Scientist: The target is a ubiquitin-like domain-containing protein from Percomorphaceae, possibly one domain of a longer chain.
Target sequence: MGEIYQVVVQDFTGKKICIDLCHTEEEMQRFTVGQLKEKITEKLPEAAGKLREEIRLTFADKRLEGDTSLLSEYGIHHLSIIWMVTIPVTSHM
Starting nanobody, numbered straight along the chain: EVQLQASGGGFVQPGGSLRLSCAASGATFRNSIIGWFRQAPGKEREFVSAIIFLEREVHYYADSVKGRFTISRDNSKNTVYLQMNSLRAEDTATYYCAWGSLGGPFAGYRYWGQGTQVTVSS

Modelled complex:
């Protein structure tokens, strides 16, 4: 299959980021919240440099909790819009 | 039910200051976020600043306003302020405040105040 599975992440500042997840239904069925957060930090280097502060994700009326939880358990599908709140961290030098 | 009133806009010369207020009724400042946005004619609405009410108060600023704008709240706990210093012509816009919940699923800002006009011109 030439499919690609993507989601749109939108933060509280109005920034939107399209995230490529995977290419097969099997991979999508086992894709986790933690893996999504990793993909997000790859796209947002400034977030990665903040010592992995809390990234809170919401789909529809559900908070995505637990890094090992599956996206499919929340009903997340291709082009789902996922809200993101990142908690700014005071610099830790 | 949350209602928001944004106020404090006006006309000011470059380099001047203004303090915007966002009075919220029915709002909880627990597990929530209040954001300031602005929109100039012919442009898309853009983020300015936010205050996040969790176990501690967290402040966030767009890069374009860092060091010039300060977000805060009143000790009465029902009003958020945006102190705008060193104003520039590019800050001219209608400013809006908005409220969203962080205690449940965050699905964007659910409530928006009417805008208040800020005009920076010589």
């Amino acid at each position: 299959m030439g499919e690609i599975y993507q989601v749109v992440v939108q933060d509280f500042t109005g920034k939107k980021i399209c995230i490529d997840l995977c290419h097969t239904e099997e991979e999508m069925q086992r894709f986790t919240v933690g893996q999504l957060k990793e993909k997000i930090t790859e796209k947002l280097p400034e977030a990665a440099g903040k010592l992995r502060e809390e990234i809170r994700l919401t789909f529809a009326d559900k908070r995505l909790e637990g890094d090992t939880s599956l996206l499919s358990e929340y009903g997340i599908h291709h082009l789902s819009i996922i809200w993101m709140v990142t908690i700014p961290v005071t610099s830790h030098m | 039910e949350v209602q928001l009133q944004a106020s404090g806009g006006g006309f000011v010369q470059p380099g001047g200051s203004l303090r915007l207020s966002c009075a919220a009724s029915g709002a909880t400042f627990r597990n929530s976020i209040i954001g300031w946005f602005r929109q100039a004619p012919g442009k898309e609405r853009e983020f300015v600043s936010a205050i996040i009410f969790l176990e501690r108060e967290v402040h966030y600023y767009a890069d374009s306003v860092k060091g010039r704008f300060t977000i805060s709240r009143d000790n009465s706990k029902n009003t958020v302020y945006l102190q705008m210093n060193s104003l520039r012509a590019e800050d001219t816009a209608t400013y809006y405040c908005a409220w969203g919940s962080l205690g449940g699923p965050f699905a964007g800002y659910r409530y928006w105040g009417q805008g208040t006009q800020v005009t920076v011109s010589s």
Every structure and every binding effect here is computed, scored at the interface by a structure prediction model, and none is measured.

Scientist: Thinking about A50F + P105R + Y109M for the binder, in CDR2 and CDR3. Worth it?

Colleague: Probably not; binding is predicted to fall, and by a lot. In the starting design, A50 sits against the target's F12, P105 covers T58, D61 and K62, and Y109 both stacks on F12 and hydrogen-bonds to its backbone through its side chain. The model finds no placement it trusts for the mutant, so there are no new contacts to read. One likely factor is that methionine can't replace tyrosine's hydrogen bond, but three mutations came together and none can be singled out. The starting design stays the working design.

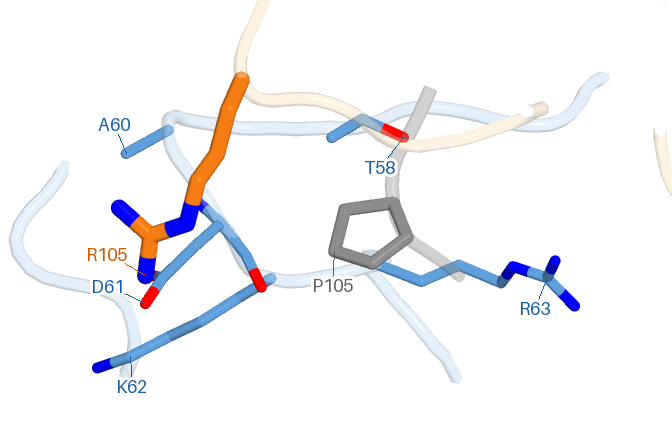
P105R on the binder, laid onto the earlier pose, with the old side chain in gray, the new one in orange and target residues T58, A60, D61, K62 and R63 in blue. The close-ups each come from a single predicted structure, whose polar contacts are dashed; the text goes by what most predictions agree on, which may be fewer bonds.

Scientist: Tell me whether L54M + V58Y + P105Q leaves the binder binding the target better or worse than the working design.

Colleague: Neither; predicted binding is about equal. The binder shifts on the target. In CDR2, position 54 moves from the target's I87 to its R56, and position 58 from P88 to I87. In CDR3, Q105 loses the proline's contacts. A50 and F106 both come away from F12, while the binder's E55 gains a salt bridge with the target's R56. Gains and losses may simply offset each other. The working design is unchanged.

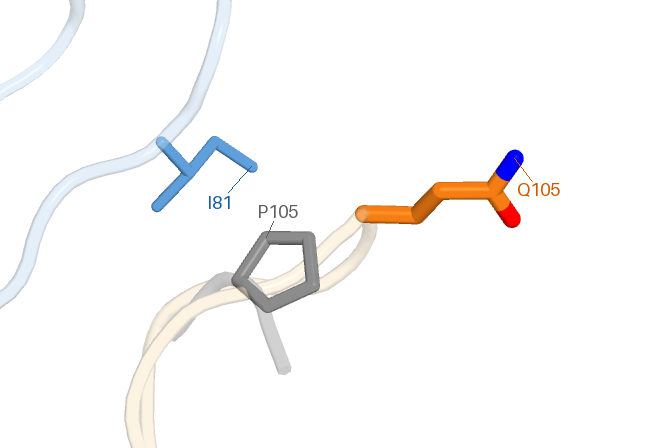
P105Q on the binder, with the old binder laid onto the new pose and target residue I81 drawn.

Scientist: What is the expected binding outcome of P105I, alone?

Colleague: Probably unchanged binding. P105 lies across T58, D61 and K62; I105 keeps only D61. Nearby, F106 loses its contact with F12 and its backbone hydrogen bond to T58. In return, A107 reaches W83, and the binder's own R56 hydrogen-bonds to the backbone of the target's P88. Isoleucine is still greasy, so it probably does a similar job at the edge of this charged loop. The starting design remains the one to beat.

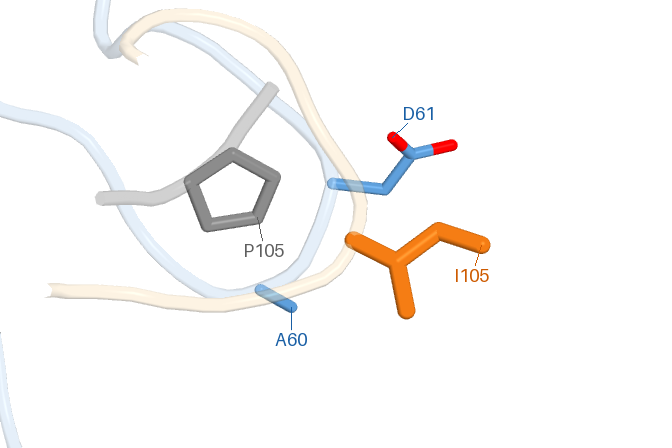
P105I on the binder, with the old binder laid onto the new pose and target residues A60 and D61 drawn.

Scientist: Say whether Y109L raises binding.

Colleague: It doesn't; it is predicted to lower it. Y109, late in CDR3, lies on the target's F12 and hydrogen-bonds to that residue's backbone. With leucine there, the model no longer settles on a trustworthy pose. This mutation is alone, so the drop belongs to it. Leucine is hydrophobic but has neither a ring nor a polar group, which is probably why it can't stand in for tyrosine. The working design keeps Y109.

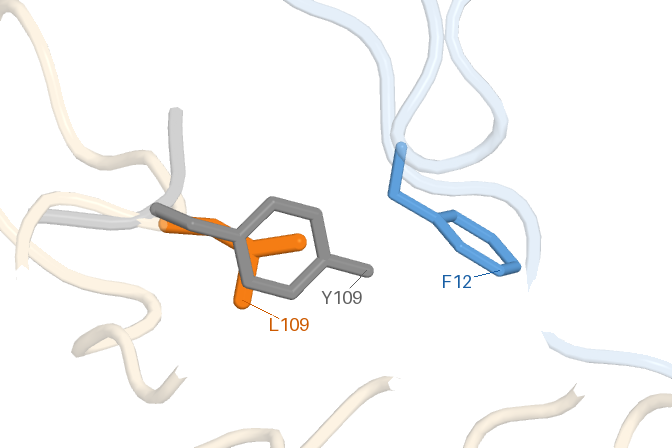
Y109L on the binder, laid onto the earlier pose, with target residue F12 drawn.

Scientist: Thinking about L102H + G103Q + Y109W, all in CDR3. Worth it?

Colleague: Not for binding; no real change is predicted. W109 keeps both of tyrosine's roles, the stacking on F12 and the side-chain hydrogen bond to its backbone. L102 gives up its place against the target's V85, and H102 only grazes R56 and R63. Position 103 touches R63 lightly before and after. Tryptophan is also aromatic and can also hydrogen-bond, which probably helps this mutant hold level. It isn't an advance, so the starting design carries on.

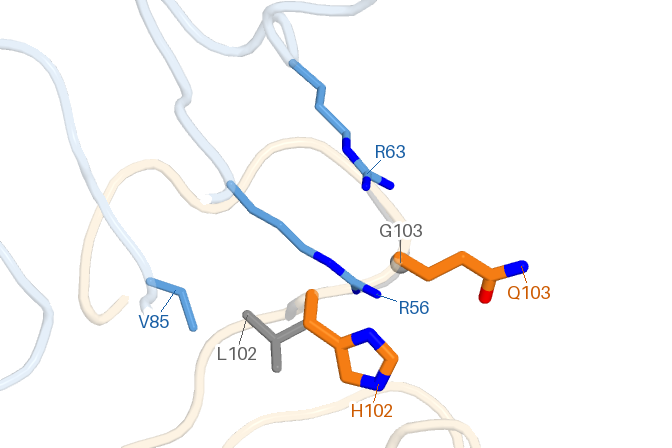
L102H and G103Q on the binder, with target residues R56, R63 and V85 drawn.

Scientist: Tell me whether A50E + L102F + F106Y leaves the binder binding better or worse than the working design.

Colleague: Worse, and by a wide margin in the prediction. A50 rests on F12, L102 on V85, and F106 on F12, W83 and V85, with a backbone hydrogen bond from F106 to T58. That is a largely hydrophobic patch, and the mutant has no reliable pose on it. A charged glutamate facing F12 is a plausible culprit, though the three mutations can't be separated. The working design stays put.

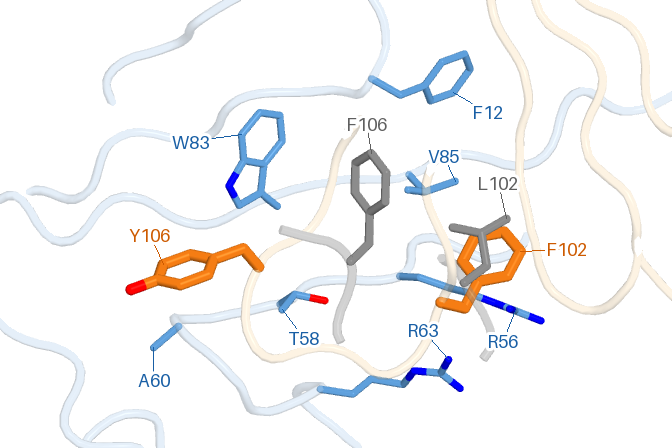
L102F and F106Y on the binder, laid onto the earlier pose, with target residues F12, R56, T58, A60, R63, W83 and V85 drawn.

Scientist: What is the expected binding outcome of L54Y + G103F + P105T?

Colleague: Probably improved binding, by a clear step. In CDR2, L54 touches only I87, whereas Y54 lies over the target's R56, R63 and V85. In CDR3, G103 just brushes R63, while F103 covers T58, D61, K62 and R63. T105 is left with a light touch on A60. The binder shifts, bringing I33 onto W83 and F37 onto T13, though L102 leaves V85 and F106 leaves F12. Two large aromatic side chains probably cover more of this surface, but the mutations aren't tested apart. All three are carried forward in a new working design.

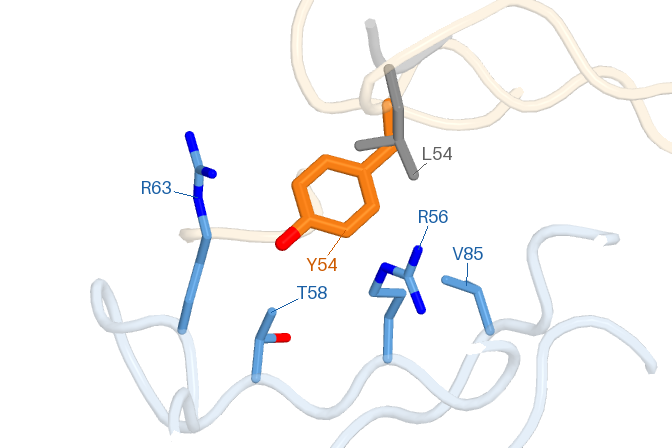
L54Y on the binder, with the old binder laid onto the new pose and target residues R56, T58, R63 and V85 drawn.

Scientist: Say whether F106P raises binding in that design.

Colleague: It doesn't; it is predicted to lower it. Neither F106 nor P106 has a steady contact with the target here, so the change shows up elsewhere. Y54 comes off the target's R56 and R63, and the binder's E55 loses its salt bridge with R56. T105 gains D61 and A107 gains W83. Losing an opposite-charge pair probably costs more than those contacts return. F106 stays in the working design.

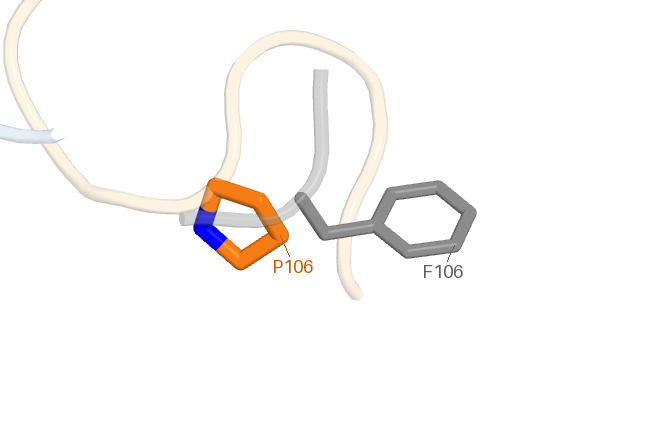
F106P on the binder, with no target residue close enough to be drawn.

Scientist: Thinking about Y54K, on its own in CDR2. Worth it?

Colleague: Probably not; binding is predicted to fall sharply. Y54 spreads over the target's R56, R63 and V85, and with lysine there the model gives no pose worth trusting. The likely reason is charge: lysine is positive, and so are two of the three residues it would face. As a single mutation, it takes the whole blame. The working design keeps Y54.

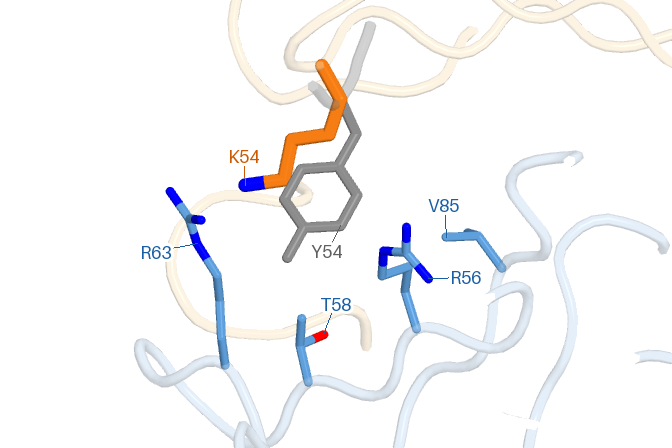
Y54K on the binder, laid onto the earlier pose, with target residues R56, T58, R63 and V85 drawn.

Scientist: Then the opposite charge. Does I33V + Y54D + G108S leave the binder binding better or worse than the working design?

Colleague: Worse, by prediction. D54 does form a salt bridge with the target's R56 and touches I87, but E55 loses its own salt bridge with that same arginine. V33 only skims W83, where I33 rests on both F12 and W83. S108 settles on W83, A50 returns to F12 and L102 to V85. One acid seems to have replaced another while the tyrosine ring is lost, though I33V and G108S may contribute. The working design is kept.

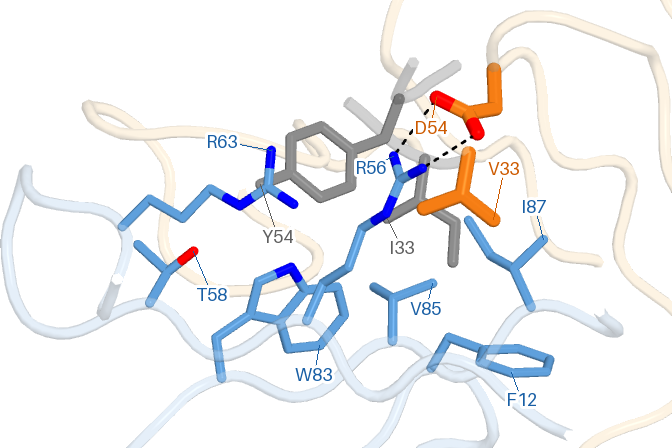
I33V and Y54D on the binder, with target residues F12, R56, T58, R63, W83, V85 and I87 drawn.

Scientist: What is the expected binding outcome of V58I + G108L + Y109N?

Colleague: Probably much diminished binding. I58 in CDR2 keeps valine's contacts with I87 and P88. In CDR3, L108 has no steady contact, where G108 lightly touches Q10 and W83. N109 loses everything Y109 has: the contacts with F12 and W83 and the hydrogen bond to F12's backbone. Asparagine is polar but has no ring, so Y109N is the likeliest cause, though not an isolated one. Nothing is carried forward.

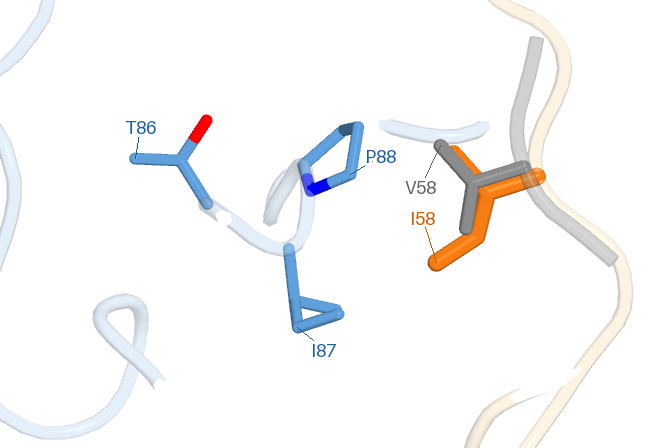
V58I on the binder, with target residues T86, I87 and P88 drawn.

Scientist: Say whether T28S, in CDR1, raises binding.

Colleague: It doesn't; predicted binding is flat. Neither T28 nor S28 has a steady contact with the target. The two side chains are both small and carry a hydroxyl, so little change is to be expected. The working design keeps T28.

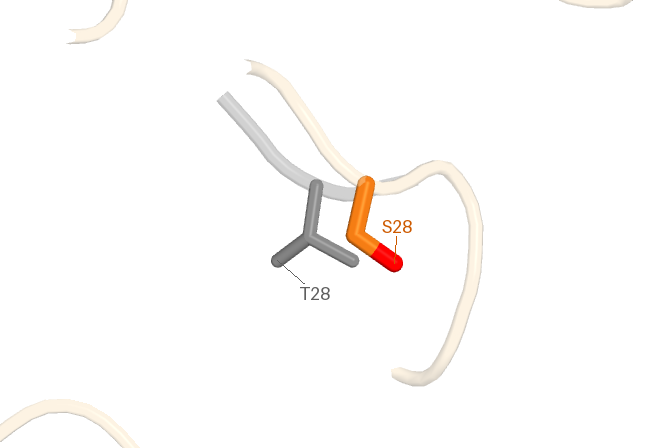
T28S on the binder, with no target residue close enough to be drawn.

Scientist: Thinking about F103K + G104V + G108N in CDR3. Worth it?

Colleague: Probably not; binding is predicted to fall. F103 covers T58, D61, K62 and R63. K103 keeps only D61, by packing and by a hydrogen bond between the two backbones. V104 loses G104's slight touch on A60. N108 does gain contacts with Q10 and W83 and a side-chain hydrogen bond to the backbone of D11, yet L102 drops its backbone hydrogen bond to T58. Lysine beside the target's K62 and R63 puts like charges together, a probable handicap, although the mutations are tested only jointly. F103 stays.

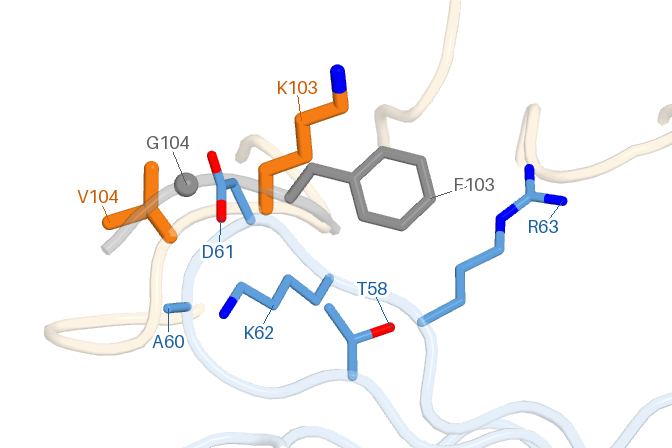
F103K and G104V on the binder, with target residues T58, A60, D61, K62 and R63 drawn.

Scientist: Tell me whether F29L + I52L + F106P leaves the binder binding better or worse than the working design.

Colleague: Better, and by a large predicted margin. In CDR2, position 52 trades F12 for I87 and keeps V85. Positions 29 and 106 have no steady target contact before or after. Around them, F37 gains G14, and E55 gains a salt bridge with the target's R63 and a contact with I87. That extra charge pairing may help, but the contacts don't fully explain so large a gain. F106P alone is predicted to hurt, so its effect seems to depend on its company. All three mutations enter the working design.

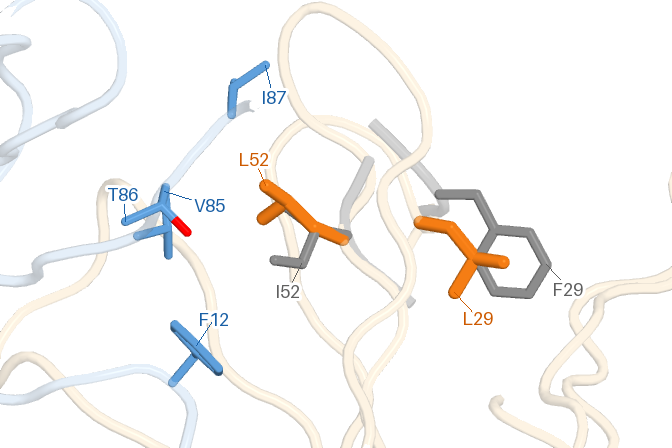
F29L and I52L on the binder, with target residues F12, V85, T86 and I87 drawn.

Scientist: What is the expected binding outcome of I33T + Y54F + F103I?

Colleague: Probably much diminished binding. F54 actually touches more than Y54 does here, reaching T58, R63 and V85 as well as R56. But T33 keeps W83 and loses F12, and I103 holds only D61, where F103 also covers T58, K62 and R63. N31 gains a hydrogen bond to R63, while F37 leaves G14. Losing the ring at 103 is a reasonable suspect, but the three can't be untangled. The working design stands.

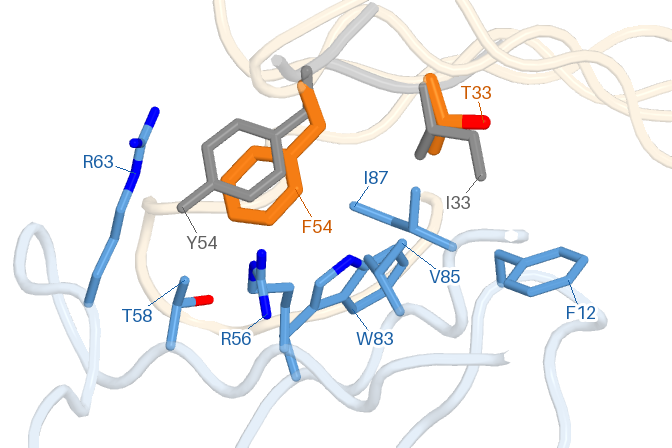
I33T and Y54F on the binder, with target residues F12, R56, T58, R63, W83, V85 and I87 drawn.

Scientist: Say whether R110D, at the end of CDR3, raises binding.

Colleague: It does, by a plain predicted step. Neither R110 nor D110 has a steady contact with the target. The only shifts are that A107 gains I82 and F103 lets go of K62, which hardly account for the gain. Swapping positive for negative may suit a target face that carries several lysines and arginines, but that is a guess from charge alone. The mutation is single, so the gain is its own, and D110 joins the working design.

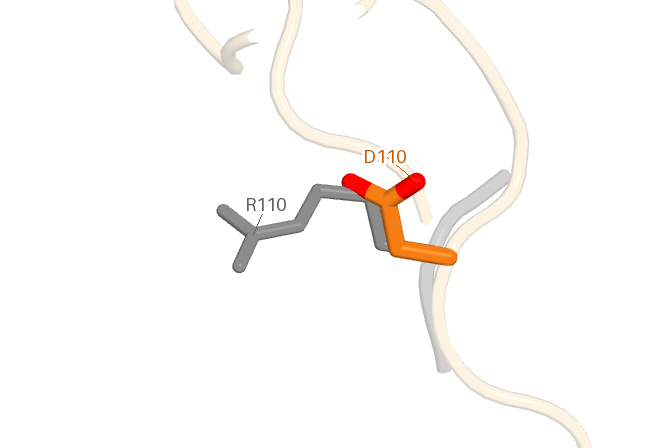
R110D on the binder, with no target residue close enough to be drawn.

Scientist: Thinking about A50F + L102I + Y109W on top of that. Worth it?

Colleague: Probably not; binding is predicted to fall. F50 presses on F12, which A50 only brushes. I102 moves from W83 to F12 and keeps the backbone hydrogen bond to T58. W109 keeps F12 and the hydrogen bond to its backbone but loses G14 and W83. I33 also leaves W83, and F37 leaves T13 and G14. The bulkier side chain at 50 may be crowding its neighbors, though the mutations aren't separated. The working design is unchanged.

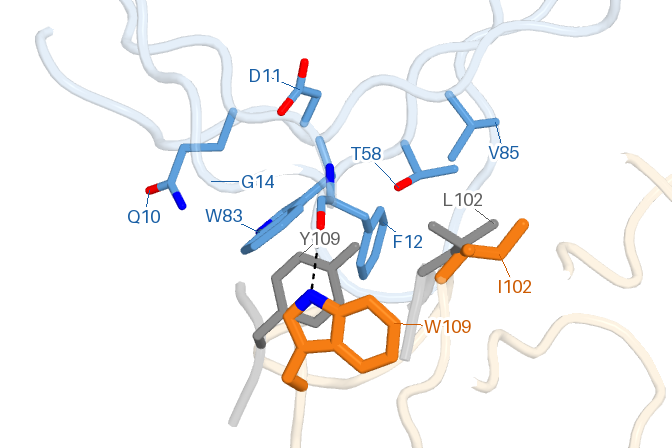
L102I and Y109W on the binder, with target residues Q10, D11, F12, G14, T58, W83 and V85 drawn.

Scientist: So which design comes out on top?

Colleague: The working design completed by R110D, predicted to bind far better than the start. It carries F29L, I52L, L54Y, G103F, P105T, F106P and R110D.
Final design: EVQLQASGGGFVQPGGSLRLSCAASGATLRNSIIGWFRQAPGKEREFVSAILFYEREVHYYADSVKGRFTISRDNSKNTVYLQMNSLRAEDTATYYCAWGSLFGTPAGYDYWGQGTQVTVSS

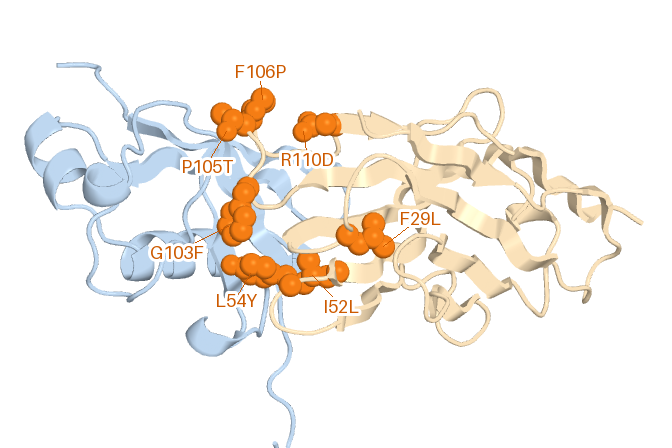
The whole final complex, with the target in pale blue, the binder in pale orange and the side chains that differ from the start as orange spheres.

Scientist: What does this target want from a binder?

Colleague: The predictions favor an aromatic side chain that can also hydrogen-bond at 109, against F12. Tyrosine is the safest choice; leucine fails alone, methionine and asparagine fail in company, and tryptophan keeps the key contacts but never brings a gain. At 54, tyrosine suits the target's R56 and R63. Lysine is clearly to be avoided there, while aspartate and phenylalanine appear only in losing combinations. E55 next door is worth keeping for its salt bridge to those arginines.

At 103, phenylalanine over T58, D61 and R63 looks favorable, and lysine and isoleucine do poorly, always alongside other mutations. Keep 50 small, since phenylalanine and glutamate both sit in losing mutants, and keep 33 hydrophobic, facing F12 and W83. Leucine at 52 serves V85 and I87 in the best design, though its own share is unproven. Position 105 is forgiving: isoleucine alone changes little.

Away from direct contact, aspartate at 110 is favored on its own evidence, while proline at 106 is favored only alongside F29L and I52L. In short, the predictions favor broad aromatic and hydrophobic cover, acidic groups near the target's arginines, and no added positive charge facing them.